# A nanobody against a DUF721 domain-containing protein from Kosmotoga

Target sequence: MKWNHQSLDKIFESLSGSNPFFKKLKVLLLQNNWEKIVGTPNAMHTQIENFFDGKLFVSADDGVWLNELRMREKEILKRIHEELHGDFVRKIIFIPKKSK

Starting nanobody (VHH): DVQLVESGGGLVQAGGSLRLSCAASGFTFSKYDMYWGRQAPGKGREWVSGINSSGSTTAYASSVKGRFTISRDNAKNTLYLQMNNLKPEDTALYYCVKVDLNDSSSGGIRILPTYWGQGTQVTVSS

The two are predicted to dock like this:
Amino acid sequence: MKWNHQSLDKIFESLSGSNPFFKKLKVLLLQNNWEKIVGTPNAMHTQIENFFDGKLFVSADDGVWLNELRMREKEILKRIHEELHGDFVRKIIFIPKKSK
Amino acid sequence: DVQLVESGGGLVQAGGSLRLSCAASGFTFSKYDMYWGRQAPGKGREWVSGINSSGSTTAYASSVKGRFTISRDNAKNTLYLQMNNLKPEDTALYYCVKVDLNDSSSGGIRILPTYWGQGTQVTVSS
């Protein structure tokens, strides 16, 4: 399933502060723009699972993808910072996908 | 059982207006943030607008800001989208969405399964 790319800075420009609604919206919009951030092959094999205390939890569907993604964490994090215009996400935790 | 039923779509000329409604049931509507999404022919899904559980906070995609207004009536379990100054590029299947986000007291957000309505078609002719 393909998501349209939407400009996050235009959306976030109208959002204020630490309002819980805007925190949730940032996570949702990060999910919606995930393919733009990590590229199509990575997006096809990954899923955002959770966000906690600046940590974004991302599952991958096999060990080859997990190893590649962990090696590229700093690169992916840099792209997230560019998209969100800040350090909302401070770390990415790559985990195996559990479910069907 | 969560049900989301959209209505109010139709055929309208550019510059016209439509008001979409989404009737919600099967959950405590007033406790959940809601949003509108759309899917145009040949394109992926696009986030359009969102509103928090009380209705006090709203957000819009840049493509619709100033033209669309999201609102909710928690007494009627209904979400609305007022669409003004419609353009041909607004042509899409519009659907309301219940997003289950688990926001624990420790600040965690878990993305749970998203519930989608069947959608209502909006077609804007030039």

The site on this Kosmotoga protein had three parts: an N-terminal stretch including Trp3 and Gln6, a helical face presenting Phe21, Lys24, Leu25 and Leu28, and a strand running from Glu49 to Phe52. The nanobody's framework met the N-terminal stretch, all three CDRs touched the helical face, and CDR3 made backbone hydrogen bonds to the strand. Numbering is sequential along each chain and follows no antibody scheme.

All structures and outcomes here came from a predictive model, so real binding may differ. Each mutant was built on, and compared with, the best design up to that point, which we will call the template.

## The strand and the helical face

The first mutant combined N52D, T58A and G108R, and predicted binding was improved. In CDR3, Gly108 had only grazed the strand, whereas arginine lay against the target's Asn50 and Phe52 and hydrogen-bonded to Asn50. In CDR2, Asp52 kept the contact with target Phe21, and position 58 stayed marginal. The binder's Asp33 also gained a salt bridge to target Lys24, while contacts with Gln6 were lost. The credit could not be divided, and all three mutations entered the template.

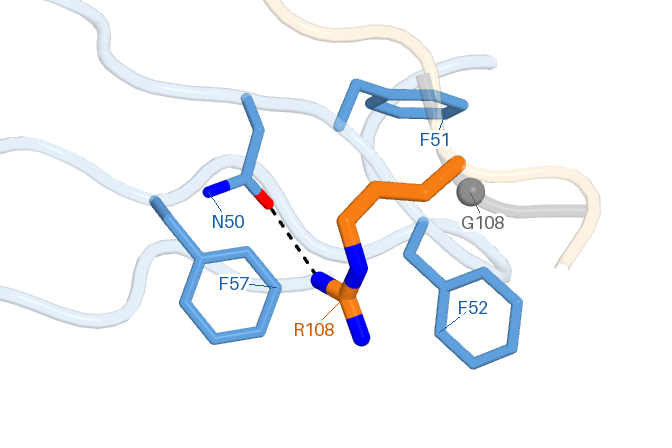
G108R beside the target's Asn50, Phe51, Phe52 and Phe57, with the old side chain gray, the new one orange and target residues blue. Only one of the repeated predictions is pictured each time, with dashes for its possible hydrogen bonds; the text goes by what most predictions agree on, which may be fewer bonds.

Next came L101Y in CDR3, which improved predicted binding again. Leu101 had no lasting contact in the template, but tyrosine rested against target Lys24, plausibly because a flat ring suits the hydrocarbon part of a lysine. The framework regained its contacts with Gln6, although binder Ile111 lost a backbone hydrogen bond to the strand. Tyr101 was carried forward.

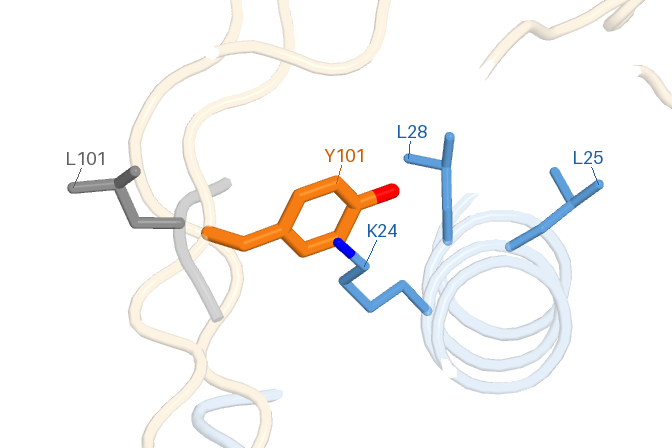
L101Y with the target's Lys24, Leu25 and Leu28.

With R108F, predicted binding was reduced. Phenylalanine still covered the target's Asn50 and Phe52, but it could not make arginine's hydrogen bond to Asn50. This single mutation suggested that the strand wanted a polar partner as well as surface contact. Arg108 stayed.

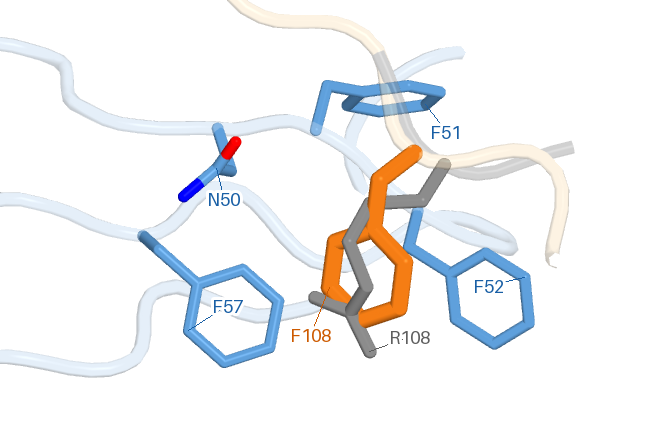
R108F with the target's Asn50, Phe51, Phe52 and Phe57.

Pairing T57F with Y101R greatly reduced predicted binding. In CDR2, the new ring added target Asn19 to threonine's contacts with Phe21 and Phe22. Arg101, however, lost touch with target Lys24, perhaps through repulsion between like charges. The nanobody moved on the site, giving up contacts that included Arg108's hydrogen bond, and neither mutation was kept.

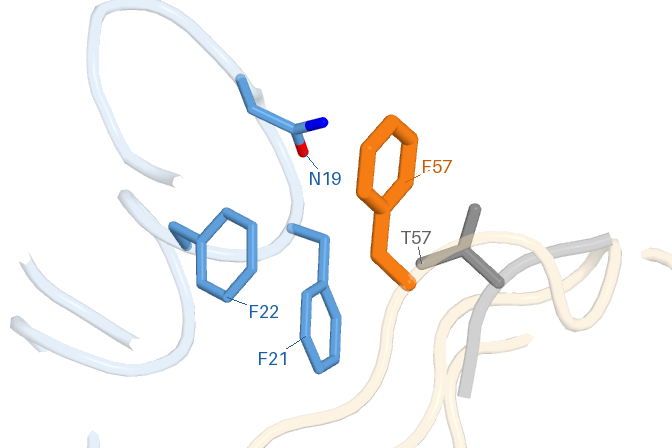
T57F with the target's Asn19, Phe21 and Phe22.

The triple mutant D33V, Y35N and R110K reduced predicted binding. In CDR1, Val33 touched the target's Phe21 and Leu25 but could not form the salt bridge to Lys24. Tyr35 had spanned Phe21, Leu25 and Leu28, whereas the smaller, polar asparagine met target Phe12 instead. Position 110 in CDR3 lost its faint contact with the strand. The nanobody now bound in a different orientation, making any one cause hard to isolate, and the template stood.

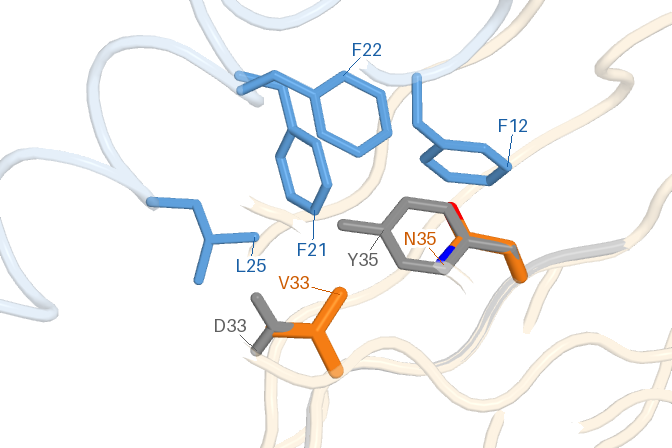
Y35N and D33V with the target's Phe12, Phe21, Phe22 and Leu25, the old binder superimposed on the new pose.

G107I together with R108G left predicted binding essentially unchanged. Removing the arginine cost its hydrogen bond and most of its contact with the strand, but the backbone of Ile107 now hydrogen-bonded to target Asn50. The framework's Arg45 also gained contacts with the target's Lys2 and Trp3. These gains may have offset the loss, but the mutant was not adopted.

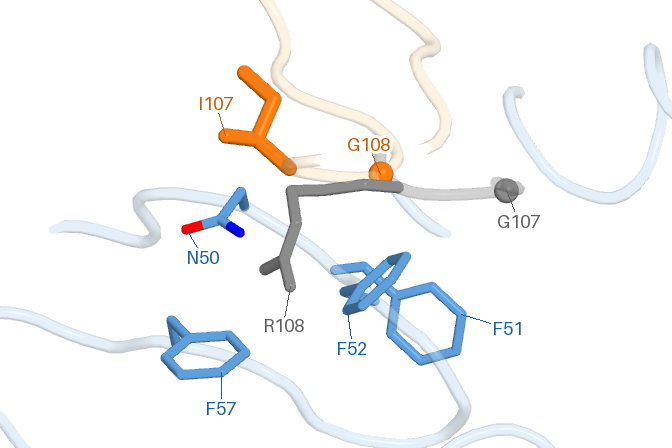
R108G and G107I with the target's Asn50, Phe51, Phe52 and Phe57.

## Around Lys24 and Leu28

For Y101F, predicted binding was about the same. Phenylalanine lay against target Lys24 as tyrosine had, suggesting that the ring mattered more than the hydroxyl in this template. Elsewhere, binder Ser62 gained contacts with target Lys10, and Tyr35 lost Leu25. Tyrosine was retained.

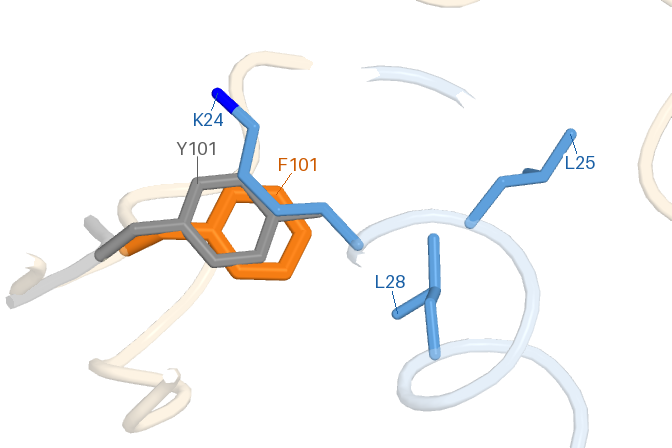
Y101F with the target's Lys24, Leu25 and Leu28.

Two alanines in CDR3, V99A and G107A, also made no real difference to predicted binding. Shortening Val99 left it only brushing target Leu28, and Ala107 stayed as peripheral as the glycine had been. Valine's contact therefore seemed dispensable, at least in this pairing. Neither mutation was carried forward.

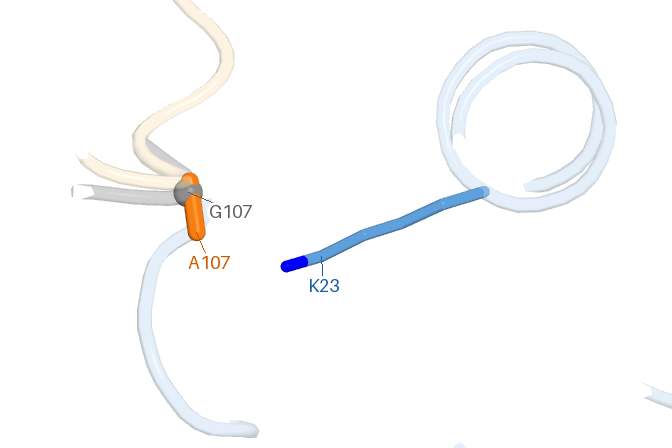
G107A with the target's Lys23.

When Y101F was combined with R110L, predicted binding was reduced. The ring at 101 still met target Lys24, and Leu110 settled against Asn50, where arginine had only skimmed Glu49 and Asn50. Farther away, binder Trp47 exchanged target Ile11 for Asn32. Because Y101F alone had been neutral, R110L was the likelier cause, possibly because a hydrocarbon side chain suited this polar, acidic spot poorly. The pair was dropped.

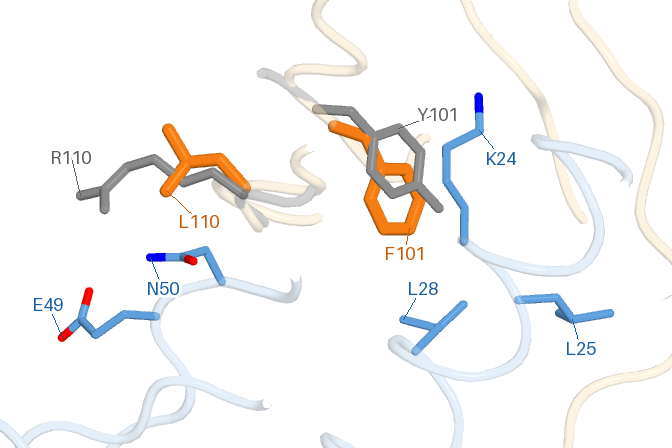
Y101F and R110L with the target's Lys24, Leu25, Leu28, Glu49 and Asn50.

Y35G on its own reduced predicted binding. Glycine gave up all of tyrosine's contacts with the target's Phe21, Leu25 and Leu28, and binder Trp47 lost Ile11. Together with the asparagine mutant, this suggested that the hydrophobic patch needed a large side chain to cover it. Tyr35 remained.

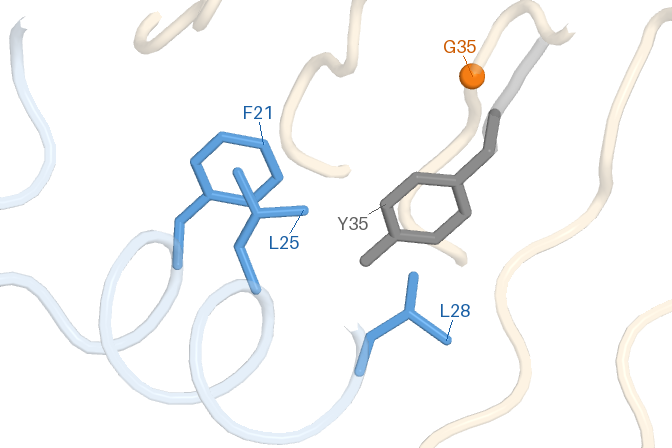
Y35G with the target's Phe21, Leu25 and Leu28.

## CDR2 at Phe21, and the loops around it

D52T, T57I and I109V together produced a large reduction in predicted binding. In the template, Asp52 and Thr57 had both touched target Phe21, while Ile109 in CDR3 lay against Lys23, Lys24 and Val27 and made a backbone hydrogen bond to Phe51. The mutant could not be placed reliably on the target, so there were no new contacts to explain the result. All three mutations were discarded.

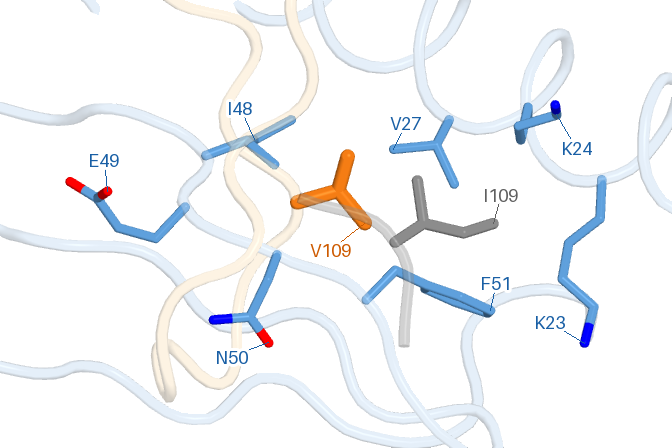
I109V, superimposed on the earlier design's pose, with the target's Lys23, Lys24, Val27 and Ile48 through Phe51.

T57S with D103I improved predicted binding. Serine gave up threonine's contact with target Phe22, kept Phe21 and gained a hydrogen bond to Asn19. In CDR3, Ile103 replaced a salt bridge to target Lys24 with nonpolar contact on the same residue. That exchange may have been affordable because binder Asp33 already offered the lysine a negative charge. Either mutation could have been responsible, and both joined the template.

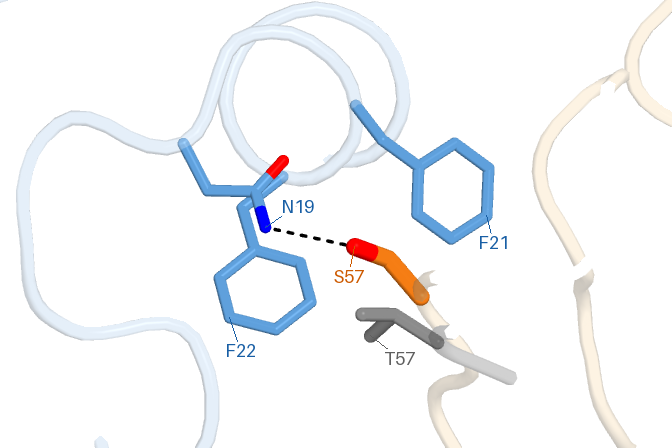
T57S with the target's Asn19, Phe21 and Phe22.

Predicted binding was improved by the next pair too, F29L in CDR1 and L112G in CDR3. Neither position held a persistent contact with the target before or after. The change seen at the interface was a new hydrogen bond from binder Tyr101 to the backbone of target Lys24. The loops may have settled differently, but direct contacts did not explain the gain. Both mutations were kept.

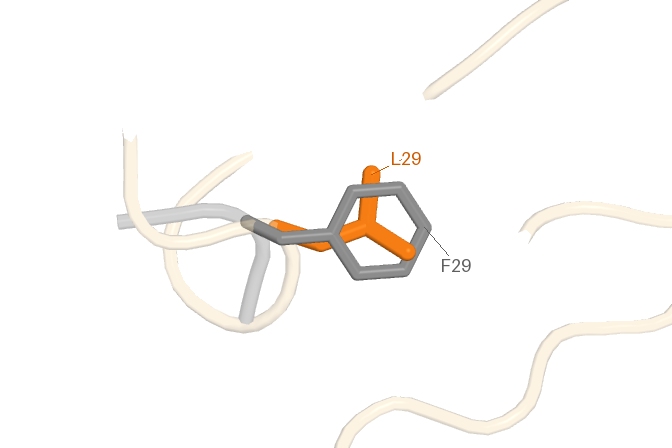
F29L, with the old binder superimposed on the new pose and no target residue near enough to draw.

The mutant carrying S57T and R108D showed reduced predicted binding. Threonine recovered target Phe22 but lost the hydrogen bond to Asn19. Asp108 still hydrogen-bonded to target Asn50, yet the shorter side chain no longer reached Phe52, and the contacts of binder Trp47 were rearranged. A bond to Asn50 was thus not enough to preserve the result, although the two mutations shared the blame. The template stayed as it was.

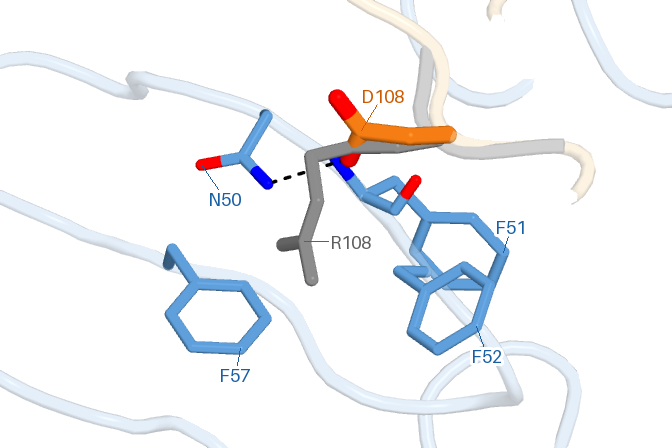
R108D with the target's Asn50, Phe51, Phe52 and Phe57.

With S57W and R110K, predicted binding was effectively unchanged. Tryptophan traded serine's hydrogen bond for broad contact with the target's Leu15, Asn19, Phe21 and Phe22. Arg110 had by now formed a salt bridge to target Glu49, which lysine did not maintain, and binder Arg45 lost contacts near the target's N-terminus. Gains and losses may have cancelled, but position 57 evidently had room for a large ring. Neither mutation was adopted.

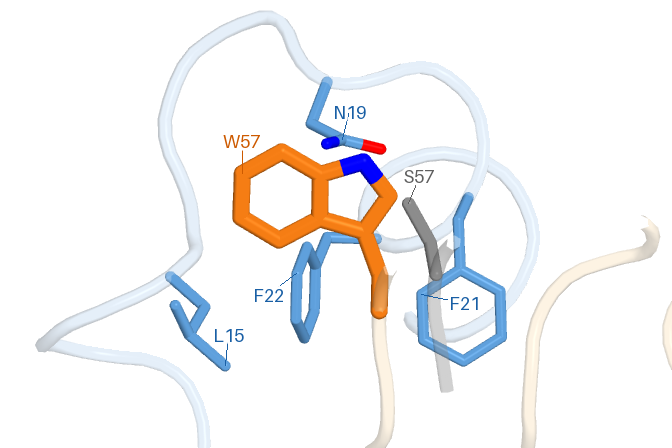
S57W with the target's Leu15, Asn19, Phe21 and Phe22.

## CDR3 and CDR1 between strand and helix

R110P and I111M sharply reduced predicted binding. Proline removed the salt bridge to target Glu49. Met111 kept the target's Val27 and Gln31 and gained a backbone hydrogen bond to Glu49, but lost Leu28. Nearby, binder Ser106 let go of target Phe52, and Arg108 lost its hydrogen bond to Asn50. Proline's rigid backbone may have distorted the loop, though it was not tested alone. The pair was rejected.

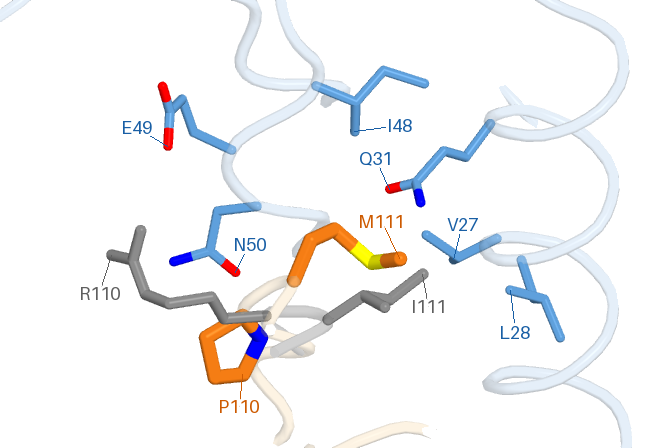
I111M and R110P with the target's Val27, Leu28, Gln31, Ile48, Glu49 and Asn50.

The single mutation D33Y also cut predicted binding steeply. Asp33 had sat against target Phe21 while forming a salt bridge to Lys24, and with tyrosine no dependable binding arrangement emerged. Lost charge pairing would fit both this and the valine mutant, and the bulky ring may have added crowding. Aspartate stayed.

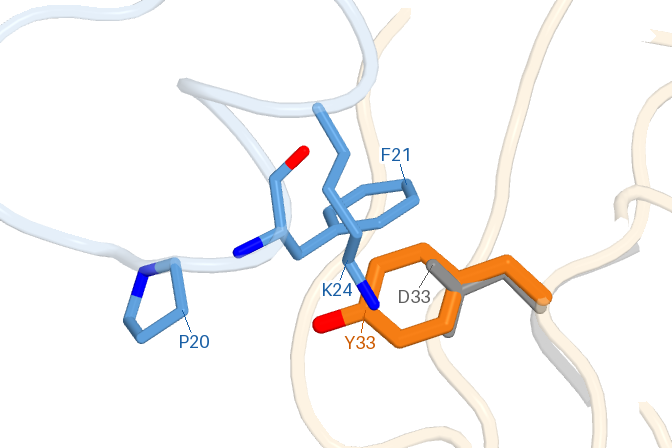
D33Y, superimposed on the earlier design's pose, with the target's Pro20, Phe21 and Lys24.

For Y101R with S106D, predicted binding was greatly reduced. Arg101 met target Leu28, abandoning both tyrosine's contact with Lys24 and the hydrogen bond to its backbone. Asp106 lost serine's contact with target Phe52. The nanobody slid on the site, and framework contacts with Lys2, Trp3 and Gln6 disappeared. Arginine had again failed to engage the lysine, though again alongside another mutation, and the template was retained.

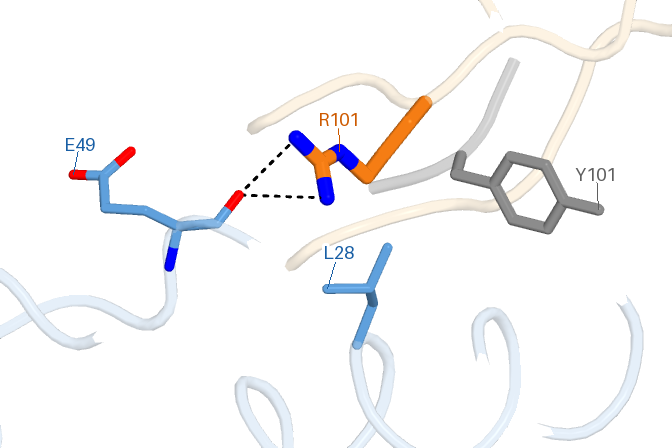
Y101R with the target's Leu28 and Glu49, the old binder superimposed on the new pose.

S106F alone led to a large drop in predicted binding. Serine had touched target Phe52, but the phenylalanine found no stable partner. CDR3 gained backbone hydrogen bonds to the target's Glu49 and Asn50, while the framework again lost Lys2, Trp3 and Gln6. Since neither aspartate nor phenylalanine held the contact, this part of the loop may have needed a small, neutral residue. Ser106 was kept.

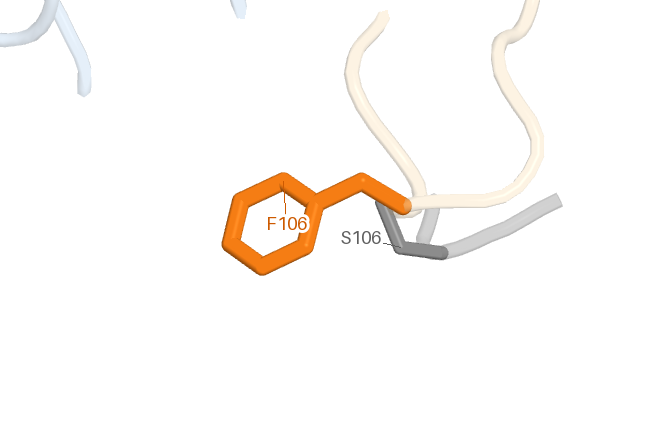
S106F, with the old binder superimposed on the new pose and no target residue within drawing range.

## The interface as a whole

The best design carried F29L, N52D, T57S, T58A, L101Y, D103I, G108R and L112G. Its predicted binding was greatly improved over the starting nanobody, and its interface was modelled with confidence.

Its sequence: DVQLVESGGGLVQAGGSLRLSCAASGFTLSKYDMYWGRQAPGKGREWVSGIDSSGSSAAYASSVKGRFTISRDNAKNTLYLQMNNLKPEDTALYYCVKVDYNISSSGRIRIGPTYWGQGTQVTVSS

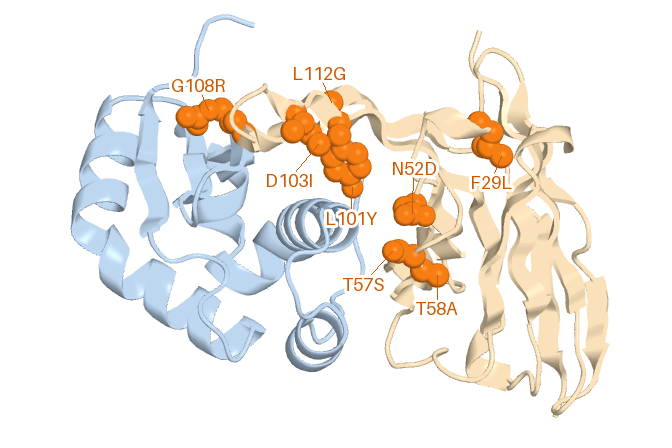
The whole final complex, with the target pale blue, the binder pale orange and side chains that differ from the start as orange spheres.

So what did this target want? On the helical face, the predictions favored a large aromatic side chain at binder position 35, covering Phe21, Leu25 and Leu28. Around target Lys24, they favored a small acid at 33 and an aromatic ring at 101, with nonpolar Ile103 alongside. Position 57 was more accommodating, accepting either a serine bonded to target Asn19 or a tryptophan spread over the neighboring surface.

At the strand, the predictions favored serine at 106 and a long polar side chain at 108 that reached both the target's Asn50 and Phe52, although a backbone bond from 107 seemed able to substitute. Arg110 paired with target Glu49, and lysine there was tolerated in one combination. The binder's Ile109 and Ile111 supplied hydrophobic contact around target Val27, while framework Arg45, Glu46, Trp47 and Trp116 held the N-terminal stretch.

The clearest things to avoid, each from a single mutation, were tyrosine at 33, glycine at 35, and phenylalanine at 106 or 108. With less certainty, because they came in combinations, the predictions also disfavored arginine at 101, aspartate at 106 or 108, and leucine or proline at 110.